# Fitting a minibinder to FlgN

The target, flagellar protein FlgN from Bdellovibrionota: MEEESDQEDCEVERPLSQIHEALQRLVGLHRQLLDTVRMEREALVQADAPRIQEATCAKQALIEAIRQAESERLKRTGELALLWKKPLRELTITNIVLAIQGVDPKSAEQFRSIQNTLVIMVQRISDQNRDNQTFVERSLEHVKNMKKNVLGESAPKTNTYTQQGQRSNPVAGARLISKEA

The starting binder, 94 residues long: MSEEAKELIKEIEKLLDELNIKLDELEYYVKVFGNDKGIFEEVKKEIEEIKEKLEERLERAIASGMEEEVKDRKELLEKLIKEYDEVMEEWKKQ

Computed backbone of the complex, before any changes:
């Protein structure tokens, strides 16, 4: 009988692999999101309303896909938390790396690398969204100033409500994945 | 300790995990999407509800004589509330 192999870490290999797969999906989705916010900028500069609408719809779809991939990552992290007898909130990617670095340094490096990639991509998306929002705000302010100058009146305070659909997909800050120790 | 006390601590642990997850979600939205009030307000409301539940359960635990048992959890809640306030300040700057 050859069946005598006993891998003491078999139970954690599966959720670790599934966490890594979810992180790979998140990288791909963020890459698409970055491309989409860059296309949105090009469409804004060209005043190409159909392409702006396409970018807005694509962003909304990507946000939902990212939420679903993050939900899957959290589910598998919860399974790992039970096996390691740790609260879910303690299993950041950083802490997972620290826990497996001595036993499986190759996997630890993969997690570290993908975490670094996600951090960079989130920052780039954030910067581009912020720039897009600033572009729209300056364009709106310029139009308001031209209107005031033509009318020759003292300007009312510009507390004018913009239509809810006037969003250019605002920028948010945060770590998508609990990376902090 | 009684079964009621064990269940209360279990509820506190679950709510702390939920609060941490929702705070991470809020931080992500603030960083990536800025001042989109719809998603931000929805997550903010959920965080406030979890905070209220945690405060109530911690008060019950302390009143039941479990102050030392939940001391670290109370300190964690205070830390998370501080992080939440920092996110709220950052959002207001945008």
């Amino acid at each position: 009988m050859e069946e005598e192999s006993d891998q003491e870490d078999c139970e954690v290999e599966r959720p670790l692999s599934q966490i890594h797969e979810a992180l790979q999906r998140l990288v791909g989705l963020h890459r698409q999101l970055l491309d989409t916010v860059r296309m949105e900028r090009e469409a804004l500069v060209q005043a190409d309303a159909p392409r702006i609408q396409e970018a807005t719809c694509a962003k909304q779809a990507l946000i939902e896909a990212i939420r679903q991939a993050e939900s899957e990552r959290l589910k598998r992290t919860g399974e790992l938390a039970l096996l390691w007898k740790k609260p879910l909130r303690e299993l950041t990617i950083t802490n997972i790396v620290l826990a497996i670095q001595g036993v499986d340094p190759k996997s630890a490096e993969q997690f570290r690398s993908i975490q670094n990639t996600l951090v960079i991509m989130v920052q780039r998306i954030s910067d581009q969204n912020r720039d897009n929002q600033t572009f729209v705000e300056r364009s709106l302010e310029h139009v308001k100033n031209m209107k005031k100058n033509v009318l020759g009146e003292s300007a009312p305070k510009t507390n004018t409500y913009t239509q809810q659909g006037q969003r250019s997909n605002p920028v948010a800050g945060a770590r998508l994945i609990s990376k902090e120790a | 300790m009684s079964e009621e006390a064990k269940e209360l601590i279990k509820e506190i642990e679950k709510l702390l995990d939920e609060l941490n997850i929702k705070l991470d979600e809020l931080e992500y939205y603030v960083k990536v999407f800025g001042n989109d009030k719809g998603i931000f307000e929805e997550v903010k409301k959920e965080i406030e509800e979890i905070k209220e539940k945690l405060e109530e359960r911690l008060e019950r635990a302390i009143a039941s004589g479990m102050e030392e048992e939940v001391k670290d959890r109370k300190e964690l809640l205070e830390k998370l509330i501080k992080e939440y306030d920092e996110v709220m300040e950052e959002w207001k700057k945008q």

The binder meets FlgN mainly through its first helix. Binder Glu13, Leu16, Asp17 and Asn20, with Leu76 from the third helix, gather around target Arg89. Farther along, binder Glu25 and Tyr29 engage target Arg67, and Tyr28 reaches target His30. The helix ends with Lys31, Val32 and Phe33 near target Ile63, Ser126 and Asn129.

All structures and binding effects here are predictions, not experimental findings. Each design mutates the reference, the best binder so far. Residues belong to the binder unless marked as the target's.

## The far end of the first helix

Is binding lost with Glu13Asp, Tyr28Glu, Tyr29Arg and Phe33Leu? Yes, predicted binding declines sharply. In the reference, Glu13 forms a salt bridge with target Arg89, the tyrosines hydrogen-bond to target His30 and Arg67, and Phe33 rests against target Ile63. The variant cannot be placed reliably. Arg29 might repel target Arg67, but no single mutation can be blamed.

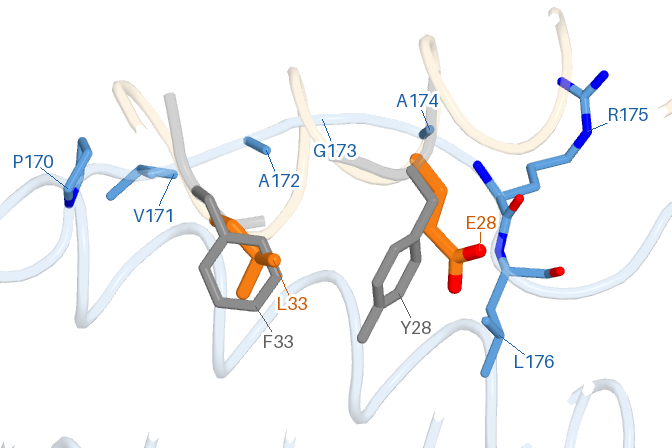
Tyr28Glu and Phe33Leu are overlaid on the reference pose near target Pro170 to Leu176, with old side chains gray, new ones orange and target residues blue. Dashes in these pictures mark polar contacts in a single prediction; the text goes by what most predictions agree on, which may be fewer bonds.

Suppose a binder must at least match the reference: does one with Tyr28Ile, Tyr29Arg, Lys31Tyr and Phe33Leu clear that bar? No, it is predicted to fall far short. Both hydrogen-bonding tyrosines are replaced, as is Lys31, which lies against target Val122 and hydrogen-bonds to target Gln123. No dependable pose shows what their replacements do.

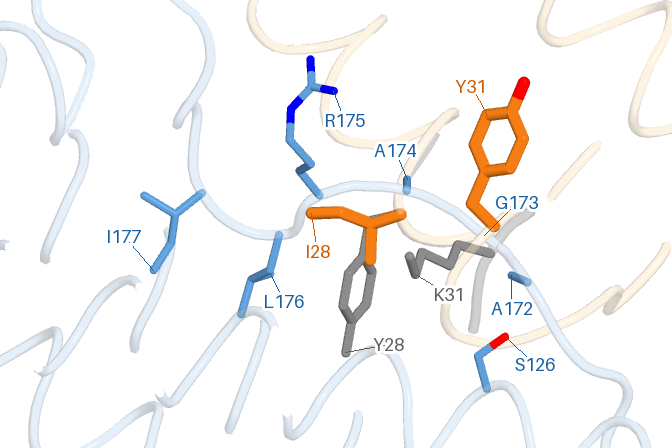
Tyr28Ile and Lys31Tyr are overlaid on the reference pose near target Ser126 and Ala172 to Ile177.

Does a design with just Tyr28Phe and Phe33Leu outperform the reference? No, modelled binding is much weaker, and its placement is uncertain. Phenylalanine keeps the ring at position 28 but lacks the hydroxyl for bonding to target His30. That may matter, though leucine could also fit target Ile63 poorly.

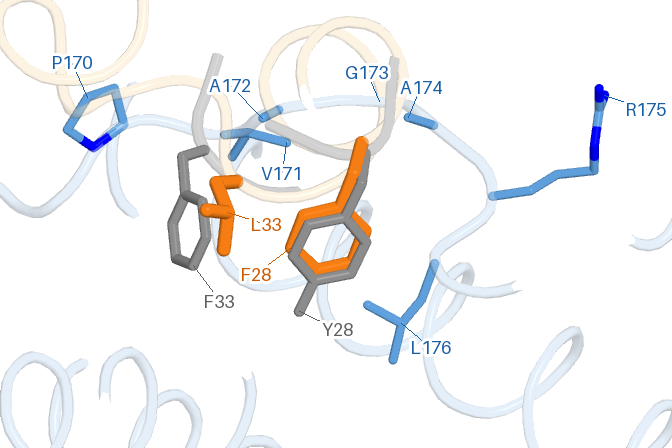
Tyr28Phe and Phe33Leu are superimposed on the reference pose beside target Pro170 to Leu176.

Is the effect of Val32Arg and Gln94Glu on affinity positive, negative or null? The predicted effect is strongly negative. Val32 hydrogen-bonds through its backbone to target Asn129, while Gln94, at the chain's end, has no lasting contact. No clear pose emerges, but a long, charged arginine may be hard to accommodate where valine sat.

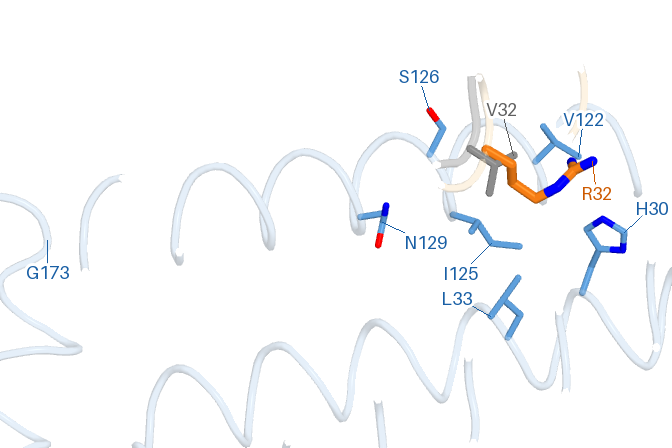
Val32Arg appears among target Leu33, Val122, Ile125 and Asn129.

Is binding lost with Tyr28Arg and Gln94Arg? Yes, computed binding declines. Position 28 trades its hydrogen bond to target His30 for a salt bridge with target Glu70, and position 94 stays unengaged. The binder shifts, costing Lys31 its packing with target Val122 and its bond to target Gln123. The new bridge apparently does not repay those losses.

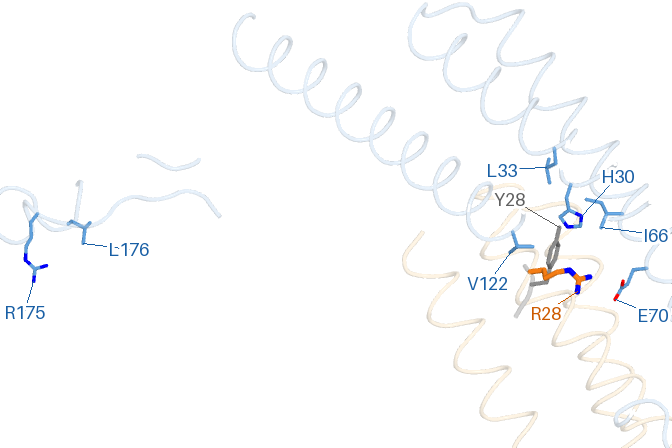
Tyr28Arg is shown with target His30, Glu70 and Val122.

Is the Phe33Met design at least as good as the reference? Yes, it roughly matches it in predicted binding. Methionine, flexible and hydrophobic, covers target Ile63 as the ring did. In the shifted pose, Val32 gains contact with target Ile125 while Lys31 loses its bond to target Gln123, perhaps an even trade. The mutation is not carried forward.

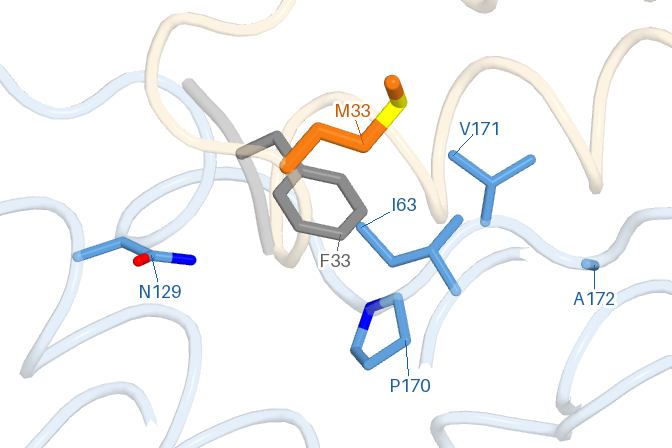
Phe33Met is shown with target Ile63 and Asn129.

## Along the first helix and its adjoining loop

Does the design with Glu27Pro and Gly34Ile outperform the reference? No, it is expected to underperform. Neither original residue holds the target steadily. Ile34, in the loop, now touches target Asn129, and Ile21 reaches target Leu88, but the Glu25 bridge to target Arg67 and the Lys31 bond to target Gln123 disappear. Proline, which cannot donate a backbone hydrogen bond, may distort the helix.

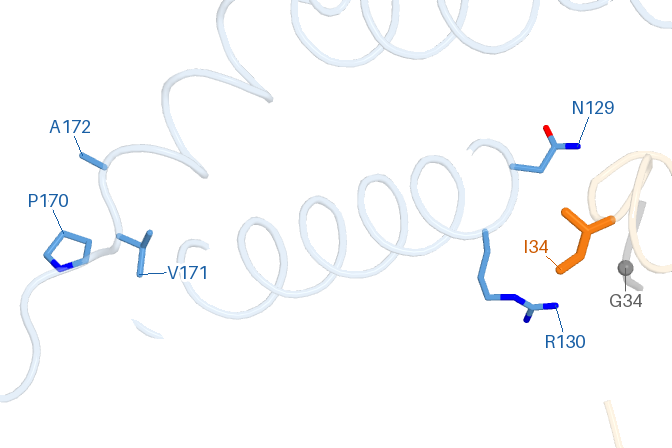
Gly34Ile appears beside target Asn129 and Arg130.

Do Glu13Tyr, Leu26Arg, Tyr29Phe and Lys31Leu raise affinity, lower it or leave it unchanged? They greatly lower predicted affinity. Leu26 has no regular partner, but the other mutations remove polar groups that engage target Arg89, Arg67 and Gln123. Without a trustworthy pose, and with everything changed together, the cause stays unclear.

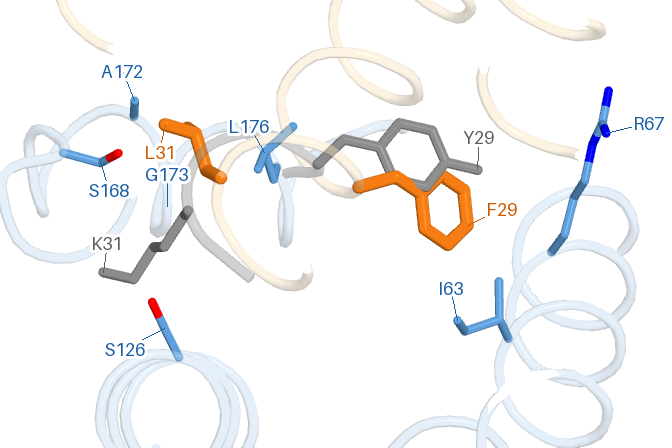
Lys31Leu and Tyr29Phe are shown with target Ile63, Arg67 and Ser126.

Is binding lost with Tyr28Phe and Val30Ile? Yes, modelled binding drops steeply, and no arrangement is convincing. Val30 has no consistent target contact, whereas Tyr28 bonds to target His30. Tyr28Phe has now fared badly alongside two different mutations, which casts suspicion on the missing hydroxyl without isolating it.

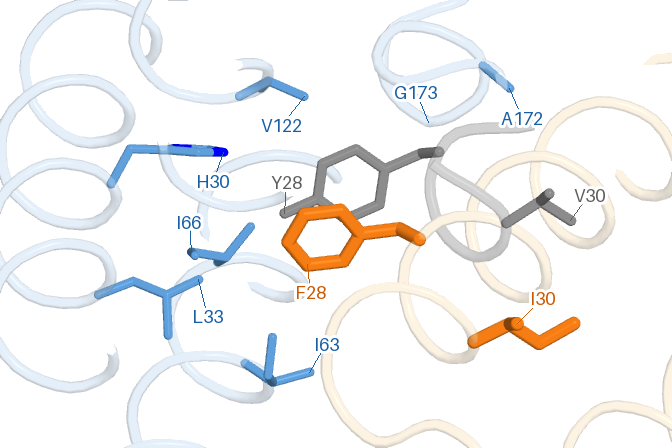
Tyr28Phe and Val30Ile appear with target His30, Leu33, Ile63 and Ile66.

Does Asp24Pro clear the bar set by the reference? No, it is predicted to fall short. Position 24 has no steady partner before or after, so its contacts do not explain the decline. The pose shifts, plausibly because a proline bends the helix that carries most of the interface.

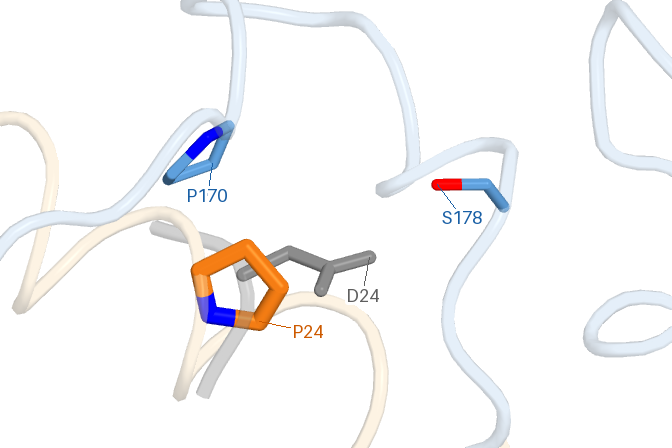
Asp24Pro is shown with target Pro170 and Ser178.

## Around target Arg89

Does the design with Asn20Tyr and Leu76Glu outperform the reference? Yes, its predicted binding is stronger. Both positions still lie against target Arg89, and Glu76 adds a salt bridge to it. An aromatic ring can suit arginine's flat, charged end, while a carboxylate complements its charge, so either mutation could be helping. Both enter the reference.

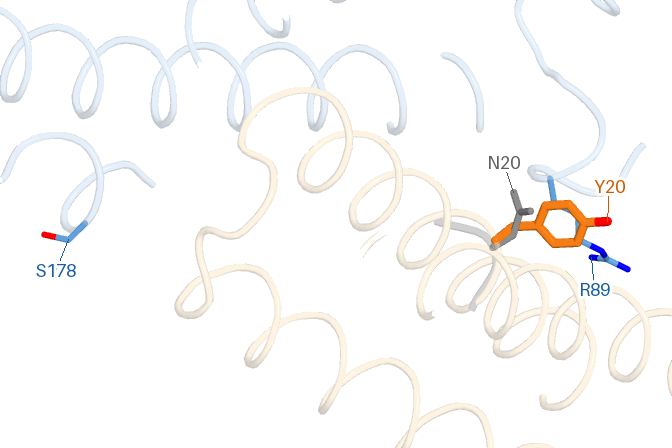
Asn20Tyr appears with target Arg89 and Ser178.

Is the effect of Asp17Glu on affinity positive, negative or null? The computed effect is strongly negative. Asp17 touches target Leu88, forms a salt bridge with target Arg89 and hydrogen-bonds to that arginine's backbone. Glu17 keeps only the leucine contact. As the binder shifts, Glu13 loses its bridge and Leu16 its packing with target Arg89, and Lys31 loses its bond to target Gln123. The charge is unchanged, so the extra methylene probably spoils a precise fit.

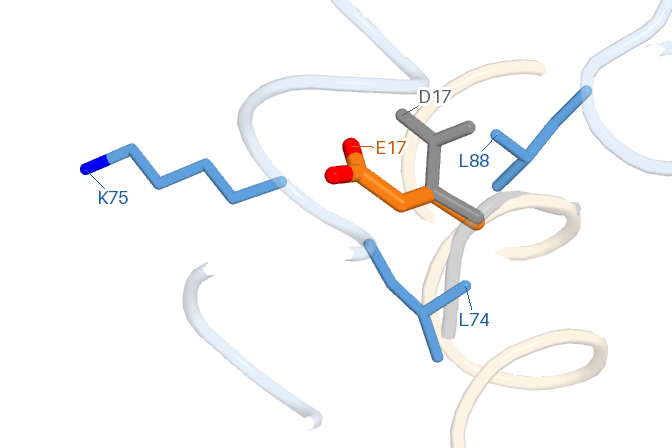
Asp17Glu is shown near target Leu74, Lys75 and Leu88, with the old binder laid onto the new pose.

## Facing the target's helices

Is binding lost with Lys31Phe? No, predicted binding improves, and this design becomes the reference. Phe31 gives up the hydrogen bond to target Gln123 but still nestles against it and target Val122, and now also against target Ser126, Pro170 and Gly173. Its backbone bonds to target Arg130 as well as target Ser126. With the pose shifted, Glu27 and Glu83 bridge to target Arg175 and Ile39 meets target Arg67, although Tyr29 loses its bond there. The gain may reflect both broader packing and repositioning.

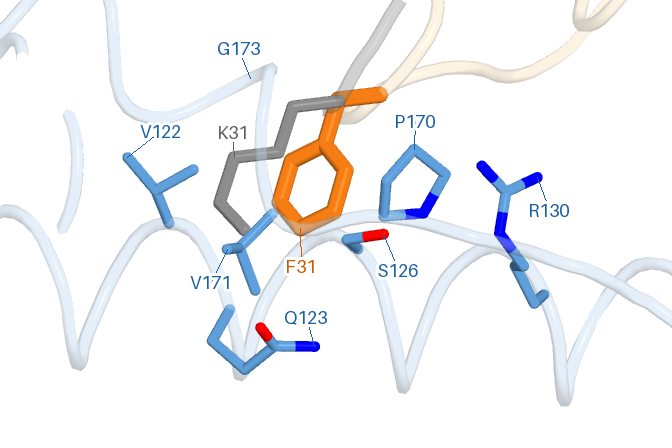
Lys31Phe appears among target Val122, Gln123, Ser126, Arg130 and Pro170.

Does a design with Tyr28His, Val32Tyr, Glu76Lys and Glu90Asp at least equal the reference? No, its expected binding falls far short, and its position is unresolved. In the reference, these residues contact target His30, Asn129, Arg89 and Pro170, respectively. Lys76 reverses a charge that paired with target Arg89, and Tyr32 adds considerable bulk. Both are plausible, untested causes.

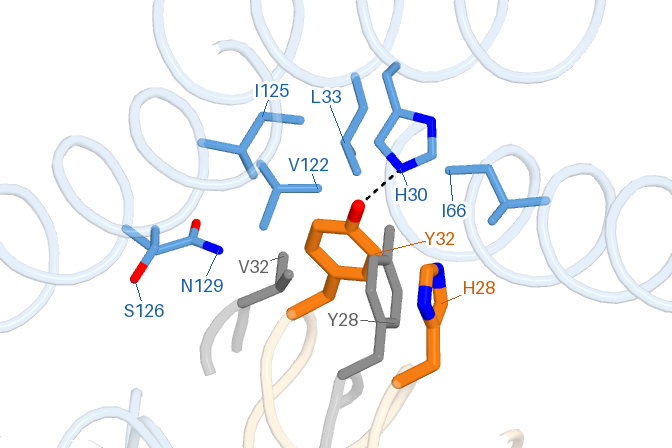
Val32Tyr and Tyr28His are shown with target His30, Val122, Ile125 and Asn129.

Does the design with Ile21Val, Asp24Arg, Phe33Ala and Asp36Gln outperform the reference? Yes, it is predicted to bind better, and all four mutations are kept. Val21 retains target Leu74 but releases target Leu88. Asp24 touched target Arg175 and Leu176 but sat near the like-charged target Glu70; Arg24 has no lasting contact and may simply relieve that repulsion.

Ala33 still touches target Ile63, now joined by the previously unengaged loop position 36, and adds a backbone bond to target Asn129. Val32 settles against target Val122 and Ile125, and Asp17 gains a bond to the backbone of target Leu88, while Phe31 loses its packing with target Val122, Gln123 and Ser126. No one mutation can take the credit.

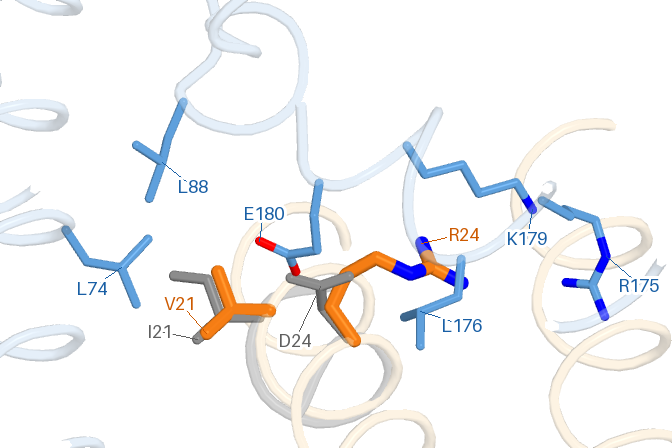
Asp24Arg and Ile21Val appear with target Leu74, Leu88, Arg175 and Leu176.

## The whole interface

The best design carries Asn20Tyr, Ile21Val, Asp24Arg, Lys31Phe, Phe33Ala, Asp36Gln and Leu76Glu, and is predicted to bind far better than the starting binder.

Its sequence is: MSEEAKELIKEIEKLLDELYVKLRELEYYVFVAGNQKGIFEEVKKEIEEIKEKLEERLERAIASGMEEEVKDRKEELEKLIKEYDEVMEEWKKQ

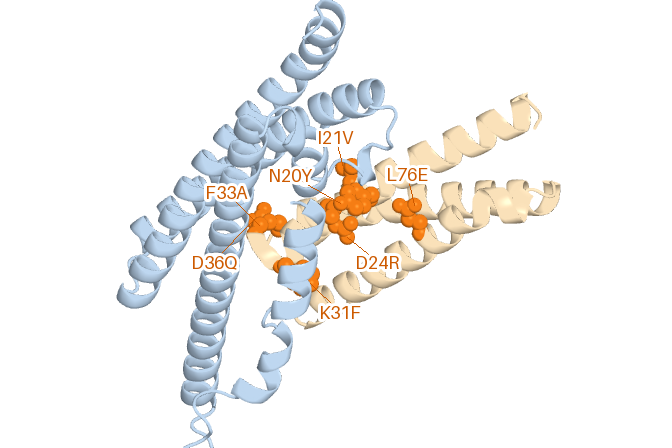
The final complex shows the target in pale blue, the binder in pale orange and the mutated side chains as orange spheres.

The predictions favor enclosing target Arg89 with acids at positions 13, 17 and 76, supported by packing from Leu16 and Tyr20. Position 17 prefers the short reach of aspartate. Glu25, Glu42 and Tyr29 supply partners for target Arg67, and a small hydrophobic residue at 21 meets target Leu74.

Toward the helix's end, they favor tyrosine at 28 for target His30, phenylalanine over lysine at 31, and compact valine at 32 against target Val122 and Ile125, with backbone hydrogen bonds to target Ser126 and Asn129. Position 33, beside target Ile63, accepts methionine, or alanine along with other mutations.

The predictions argue against prolines in the first helix and against lengthening Asp17. More tentatively, since these changes never occur alone, they discourage replacing Tyr28, enlarging Val32 or placing positive charges opposite target Arg67 and Arg89.